The starting design is a 115-residue nanobody that sits against an RNase H type-1 domain-containing protein from Fagaceae, the beech family, spanning the end of a helix and the neighbouring strands and loops. All structures and outcomes here are computed predictions, untested by experiment.

Target sequence: MKQDIIYPPVKWTPPPKPVYKANFDAALFEHVGLAGLGVVLRDSGGNVIAALSEKIKLPQTVELAEALAARRAVIFAAELSIFKVMVEGDCLRVIQALNGQGSCLTMFGHVVEETRRLGSCLELCSFHHVKREGNKLAHSLARRAVLSANVDVWVEELPEDLDAVFQGDFAM

Starting nanobody: EVQLVESGGGLVQAGESLRLSCAASGSISRYLSAGWYRQPPGKQREGVAAILKYGRTIYAESVKGRFAISKANAKNTVYLQMNSLRPEDTAVYYCKVLGLLEIYWGQGTQVTVSS

Computed backbone of the complex, before any changes:
Amino acid sequence: MKQDIIYPPVKWTPPPKPVYKANFDAALFEHVGLAGLGVVLRDSGGNVIAALSEKIKLPQTVELAEALAARRAVIFAAELSIFKVMVEGDCLRVIQALNGQGSCLTMFGHVVEETRRLGSCLELCSFHHVKREGNKLAHSLARRAVLSANVDVWVEELPEDLDAVFQGDFAM
Amino acid sequence: EVQLVESGGGLVQAGESLRLSCAASGSISRYLSAGWYRQPPGKQREGVAAILKYGRTIYAESVKGRFAISKANAKNTVYLQMNSLRPEDTAVYYCKVLGLLEIYWGQGTQVTVSS
Repeated sequence: MKQDIIYPPVKWTPPPKPVYKANFDAALFEHVGLAGLGVVLRDSGGNVIAALSEKIKLPQTVELAEALAARRAVIFAAELSIFKVMVEGDCLRVIQALNGQGSCLTMFGHVVEETRRLGSCLELCSFHHVKREGNKLAHSLARRAVLSANVDVWVEELPEDLDAVFQGDFAM
Repeated sequence: EVQLVESGGGLVQAGESLRLSCAASGSISRYLSAGWYRQPPGKQREGVAAILKYGRTIYAESVKGRFAISKANAKNTVYLQMNSLRPEDTAVYYCKVLGLLEIYWGQGTQVTVSS
């Protein structure tokens, strides 16, 4: 009897040249009234360009927290002079709102409209949904944010405790 | 606080080269990135190139292959080598340094490329 081939879990995929990919996520720390934003920018080879963990006051909903993380990803790309970016997150409602047209009447709608406007100033800015398995690094950065005084930023590197998560994005 | 002074602008013919320099009043090695932006006549300021803390470079598509950014940390200076200049590269060029909580801008230097 032949053994079935077990494929590795679906994981993060790199963007095409010359585009960068920004993954974002938010984590809620309701017991302390805080949330964390995580963003990581990677190139077409999967190399980390920059990453951030940012602690904020707890938003009213998880979708608002995710929308704020998406906005932070676009801002971070622009700050680093990255003008061609795919922005990727695992909150389907936020991604759908970002790809919609016209007024967004949800609680997070103003953040979505601002994020669209900021992205329109870039040479290319597109928004994509990814499953949680392809967003692990951003999730880890978001959870890590509770340890931050305000914001932590890494350029061309990651905090040491995330090395295994990063390497896992390449496992087959 | 860091102060940024650009130099090296001027008038050149299409196809020629210029090298811009941005001298910083303090150490640039600890900042997240340094870069160049430009404002063409009648247009909004746009990004040109950046160099990250540990040397990774990033370019706008319109200048890729023609422009090269570099830095000399020992001299607290950022450079932009601009080759194969075109009339559409005409702009005021600004140096920018990105810190964790702040952005510093230079005063700008004019680059004019005649056909």

Residues are numbered sequentially along each chain, not by an antibody scheme. The binder's L32, in CDR1, and L100, in CDR3, rest on a strand bearing the target's V151, V153 and V155. CDR2 gathers around the target's E156, while its R56 forms a salt bridge with the target's D43 and its I58 leans on I82. At the helix end, the binder's K96 and L98 meet the target's E79. From the framework, Y37 hydrogen-bonds to the target's S81 and E61 pairs with K84. Each trial modifies the best design so far, called the reference.

The first trial changes the binder's CDR3. Here L100→H raises predicted binding, and the variant becomes the reference. Leucine lies against the target's V151 and V153, whereas the more polar histidine keeps only V151. Elsewhere, the binder's K96 gains hydrogen bonds to the target's A78 backbone and S81, and Y37 settles against S81. The benefit may come from this better seating at the helix end, since the local contacts alone do not explain it.

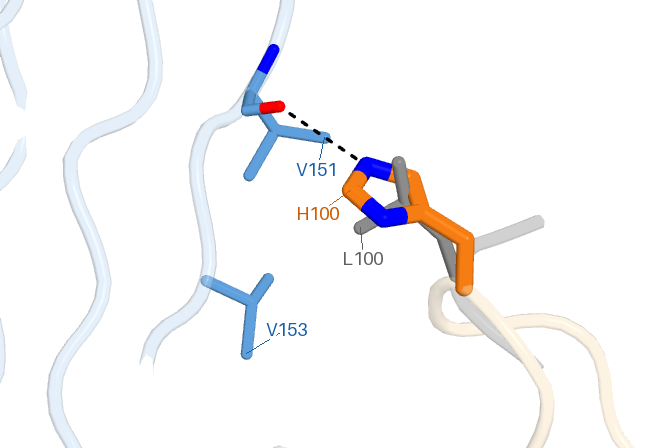
L100→H beside the target's V151 and V153, with the old side chain in gray, the new one in orange and target residues in blue. These views use one predicted model apiece and draw its polar contacts as dashes; a bond that most other predictions lack is treated as absent in the text.

Combining K53→H with I58→V in CDR2 is likely a large setback. In the reference, K53 only grazes the target's V155 and E156, and I58 rests on I82. The changes remove a positive charge near an acidic residue and shorten a hydrophobic side chain. Either could matter, but the variant has no reliable pose from which to judge.

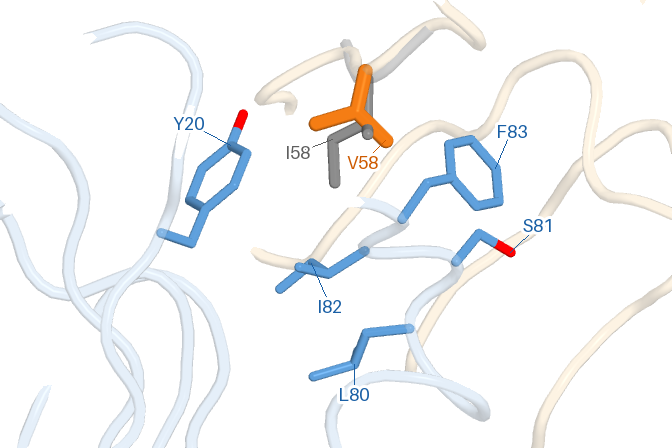
I58→V, laid onto the reference pose, near the target's L80, S81, I82 and F83.

The L32→R and Y59→P substitutions together sharply reduce predicted affinity. The binder's R32 keeps leucine's contacts with the target's V153 and V155 and even adds a hydrogen bond to the V153 backbone. Position 59, in CDR2, merely brushes the target's F83 before and after. The contacts therefore do not account for the loss. A charge among valines may be costly, or proline may distort the binder's backbone.

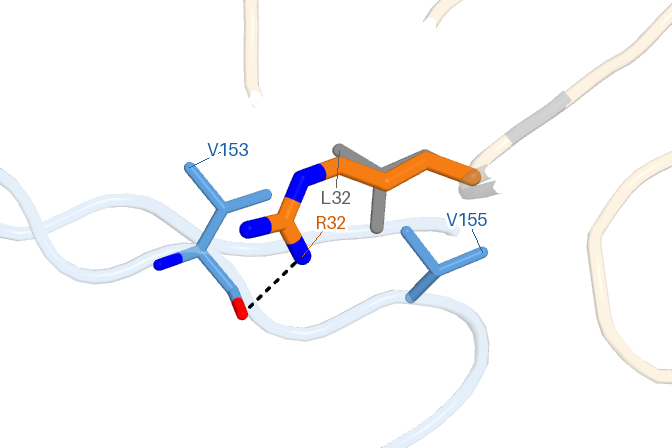
L32→R beside the target's V153 and V155.

Next, R56→W with Y59→W in CDR2 greatly lowers predicted binding. The binder's R56 lies against the target's D43, I49 and E156, with a salt bridge to D43 and a backbone hydrogen bond to E156, while Y59 hardly reaches F83. No dependable pose emerges for the variant. Tryptophan may be too bulky at either site, but a paired change cannot tell us which.

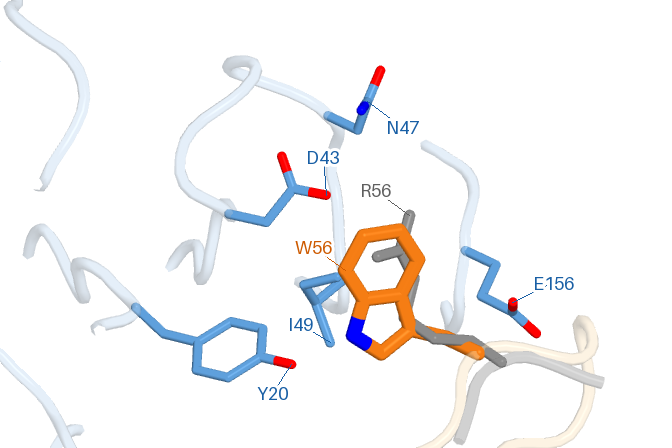
R56→W, laid onto the reference pose, near the target's D43, I49 and E156.

Y54→R in CDR2 with K96→R in CDR3 is likely an improvement, and both are carried into the new reference. R54 retains tyrosine's packing and backbone hydrogen bond with the target's E156, then reaches E157 to form a salt bridge. R96 still hydrogen-bonds to the backbone of the target's A78 and E79, though it gives up S81, and the binder's Y37 no longer packs there. Arginine plausibly suits both sites, as one is acidic and the other offers the carbonyl oxygens exposed at a helix end. Neither change can take the credit alone.

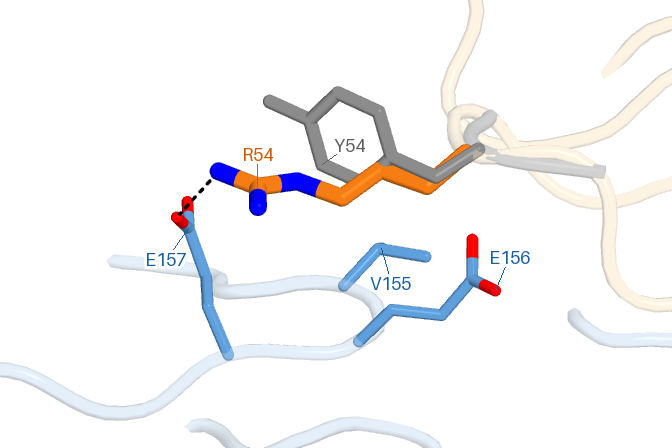
Y54→R beside the target's V155, E156 and E157.

The A50→Y substitution in CDR2 strongly reduces predicted affinity. The binder's alanine sits just within reach of the target's L80 and S81, and with tyrosine there is no trustworthy pose. A residue with little contact does not necessarily have room to grow, and the likely problem is that the ring cannot fit.

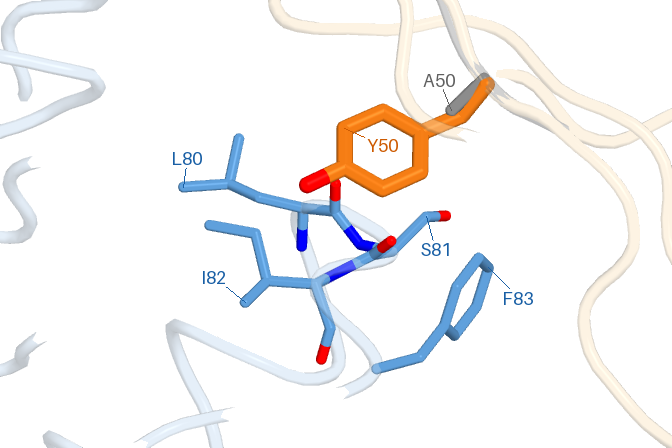
A50→Y, laid onto the reference pose, near the target's L80, S81, I82 and F83.

Here R56→L with R96→Q lowers predicted binding steeply. The binder's L56 loses the salt bridge to the target's D43 and the backbone bond to E156, only skimming I49 and E156. Q96, shorter than arginine and uncharged, drops the hydrogen bonds to the target's A78 and E79. The binder's Y37 picks up the A78 backbone, but I58 loses the contact it has with F83 in the reference. Separate parts of the interface loosen at once, so this trial alone cannot apportion the loss.

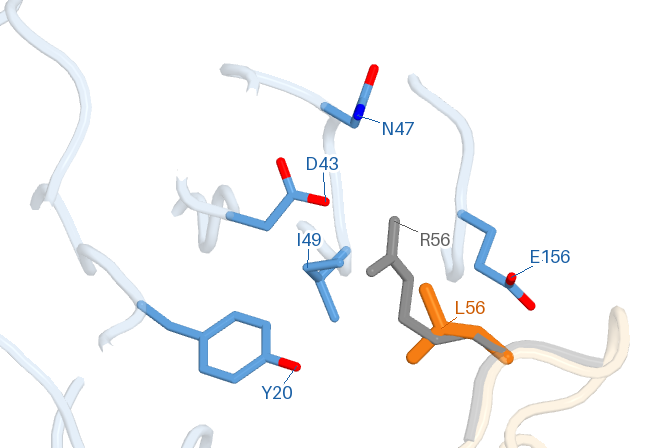
R56→L, from the variant that includes R96→Q, near the target's D43, I49 and E156.

H100→I in CDR3 is likely a setback. Isoleucine touches the target's V153 where histidine touches V151. Meanwhile the binder's L101 loses the target's F76, R96 loses its bond to A78, and I58 leaves F83. Both leucine and isoleucine now trail histidine here, which suggests that this position influences how CDR3 sits and that matching a hydrophobic side chain to the valines is not enough.

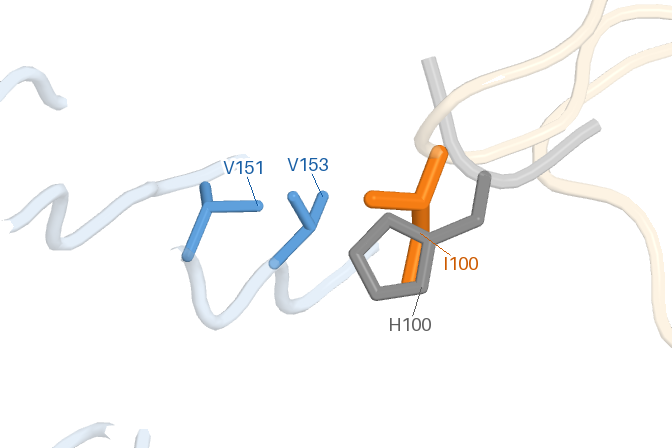
H100→I beside the target's V151 and V153.

The R56→L substitution on its own is roughly neutral for predicted affinity, and the reference keeps arginine. Leucine gives up the salt bridge to the target's D43 and the surrounding packing, but the backbone hydrogen bond to E156 survives, and the binder's I58 gains contact with S81. The salt bridge thus appears dispensable, perhaps because it barely repays the cost of taking the charges out of water. This also points to R96→Q, alone or in concert with L56, as the source of the earlier pair's loss.

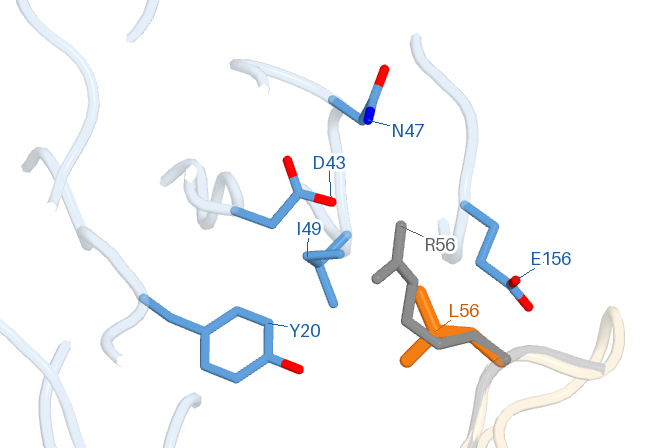
R56→L as a single change, near the target's D43, I49 and E156.

In CDR3, L101→G lowers predicted binding by a wide margin. The binder's leucine bridges the target's helix and strand, touching F76, V151 and V153, while glycine scarcely reaches V151. The effects spread: the binder's R56, I58 and R96 lose links to the target's E156, F83 and A78, respectively, and E61 nears the like-charged E123. New contacts from the binder's Y37 to A78 and I103 to E79 do not compensate. L101 seems to be a hydrophobic anchor that steadies the whole interface.

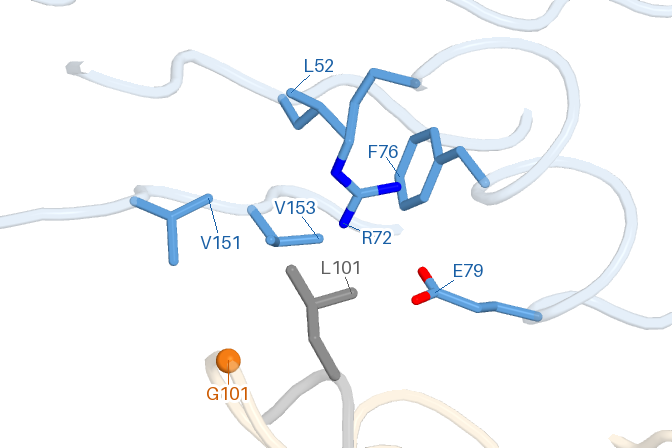
L101→G near the target's F76, V151 and V153.

R54→E with I58→V is likely a major setback, and the binder adopts a different pose. E54 loses arginine's hold on the target's E156 and E157 and only brushes V153. V58 moves from the target's I82 and F83 to L80 and V155. Repulsion between the new glutamate and the acidic pair is a reasonable explanation, though valine also appears in an earlier unfavorable pair and may contribute.

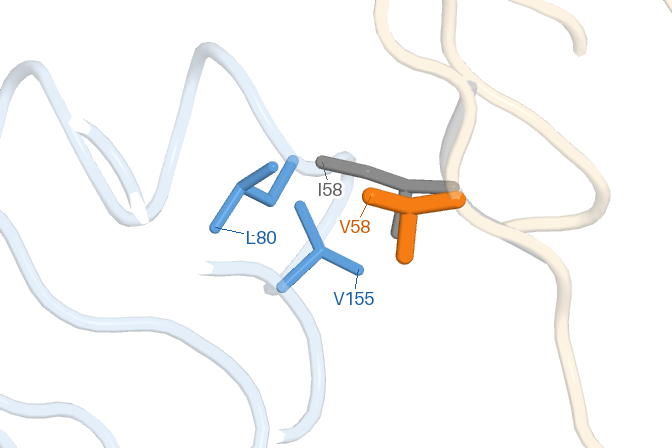
I58→V near the target's L80 and V155, with the old binder laid onto the new pose.

The L98→K substitution in CDR3 markedly reduces predicted affinity. Lysine might seem a natural partner for the target's E79, but it forms no salt bridge, keeping leucine's packing on E79 while losing L80. The binder's L101 also slips off the target's F76 and V151, and R96 releases A78. Position 98 probably needs to cover nonpolar surface and support its CDR3 neighbours more than it needs a charge.

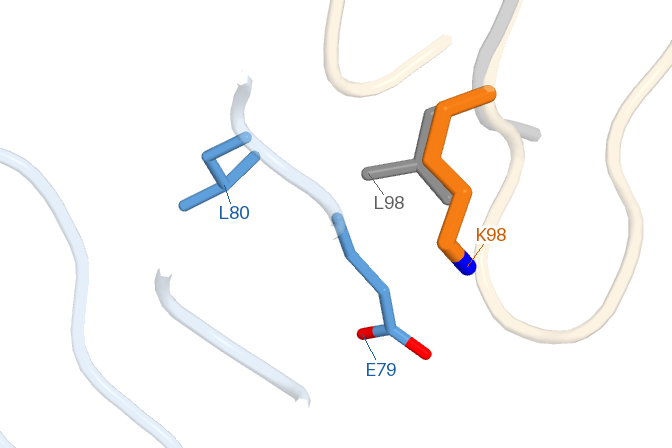
L98→K beside the target's E79 and L80.

Here L32→D with R54→E lowers predicted binding substantially, again with a different pose. The binder's D32 makes no stable contact, where leucine lies on the target's V153 and V155. E54 abandons the target's E156 and E157 for V151. Both changes look chemically mismatched, one placing a carboxylate by valines and the other by glutamates, and their effects cannot be separated.

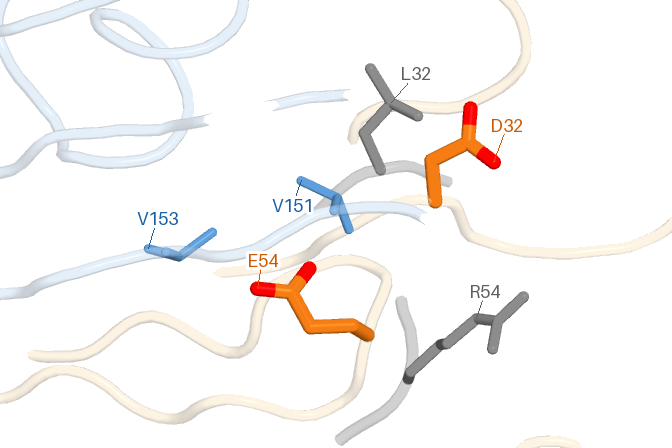
R54→E and L32→D with the target's V151 and V153, the old binder laid onto the new pose.

L32→Q with L101→F is likely a large setback. The binder's Q32 holds the target's V155 but not V153, and F101 holds V151 but neither F76 nor V153. The binder's K53 gains a salt bridge to E157 and Y37 a bond to A78, yet R56, I58 and R96 lose their links to E156, F83 and A78. Glutamine's polarity, phenylalanine's bulk or both may spoil the fit over the valine strand.

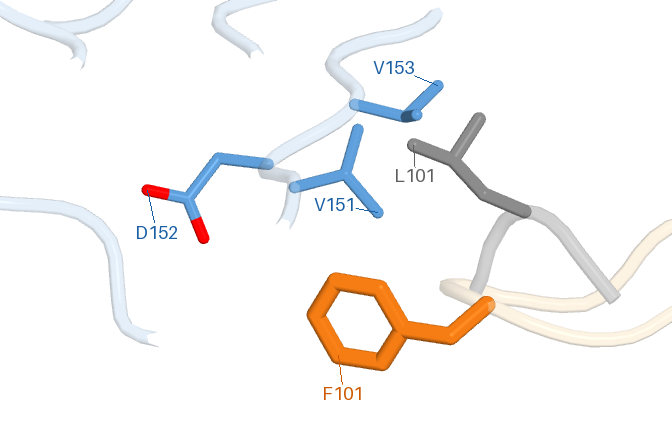
L101→F near the target's V151, D152 and V153, with the old binder laid onto the new pose.

The L101→I substitution greatly reduces predicted affinity. Isoleucine retains the target's V151 but loses F76 and V153, and a new bond from the binder's Y37 to the A78 backbone does not make up for it. Isoleucine matches leucine in size but branches closer to the backbone, so this site appears to select for shape as well as hydrophobicity.

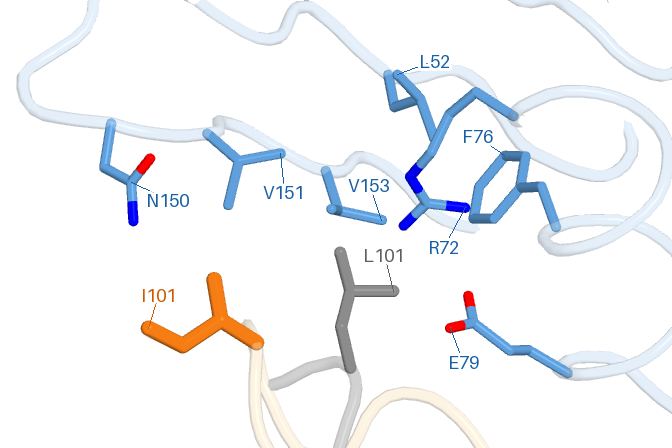
L101→I near the target's F76, V151 and V153.

Here S33→D in CDR1 lowers predicted binding. Serine lightly touches the target's L80, and aspartate comes near E79, L80 and S81 without engaging any firmly. The binder's R96 loses its bond to the target's A78. A negative charge beside E79 and the helix-end carbonyls is probably unwelcome.

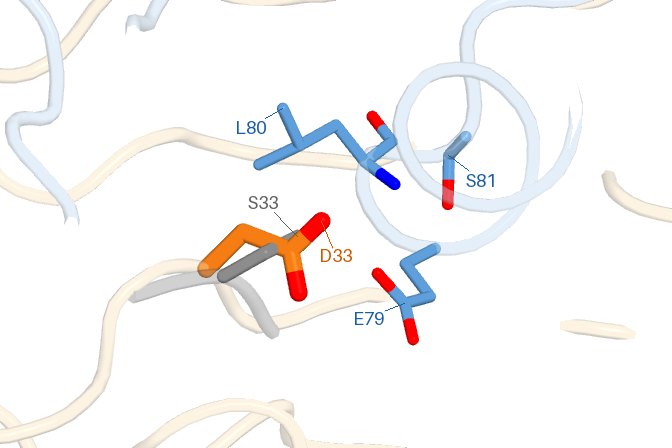
S33→D beside the target's E79, L80 and S81.

The best design overall is the reference from the fifth trial, carrying Y54→R, K96→R and L100→H. It has a confidently modelled interface and is predicted to bind far better than the starting nanobody.

Final sequence: EVQLVESGGGLVQAGESLRLSCAASGSISRYLSAGWYRQPPGKQREGVAAILKRGRTIYAESVKGRFAISKANAKNTVYLQMNSLRPEDTAVYYCRVLGHLEIYWGQGTQVTVSS

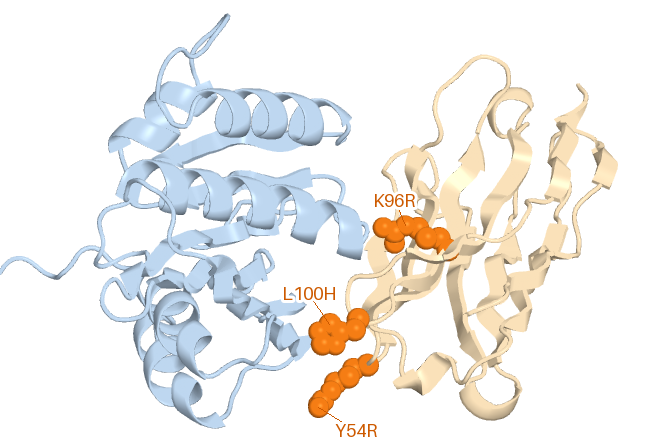
The final complex, with the target in pale blue, the binder in pale orange and side chains that differ from the start as orange spheres.

Against this target, the predictions favor well-fitted hydrophobic side chains flanked by positive hydrogen-bond donors. The clearest preferences are for leucine at binder position 101, spanning the target's F76, V151 and V153, and leucine at 98, covering E79 and L80. Histidine at 100 is preferred to leucine or isoleucine. Arginines at 54, facing the target's E156 and E157, and at 96, facing the backbone of A78 and E79, are favored as a pair. Keeping the binder's L32 on the valine strand and I58 on I82 and F83 looks prudent, although both were changed only alongside other residues. At binder position 56, leucine does about as well as arginine, with the backbone bond to E156 intact.

The predictions argue against bulk at binder position 50, lysine at 98, even a close substitute at 101, and acidic residues at 33 and probably 54. They also favor preserving the existing fit, since a new hydrogen bond or salt bridge does not rescue variants that lose their hydrophobic packing.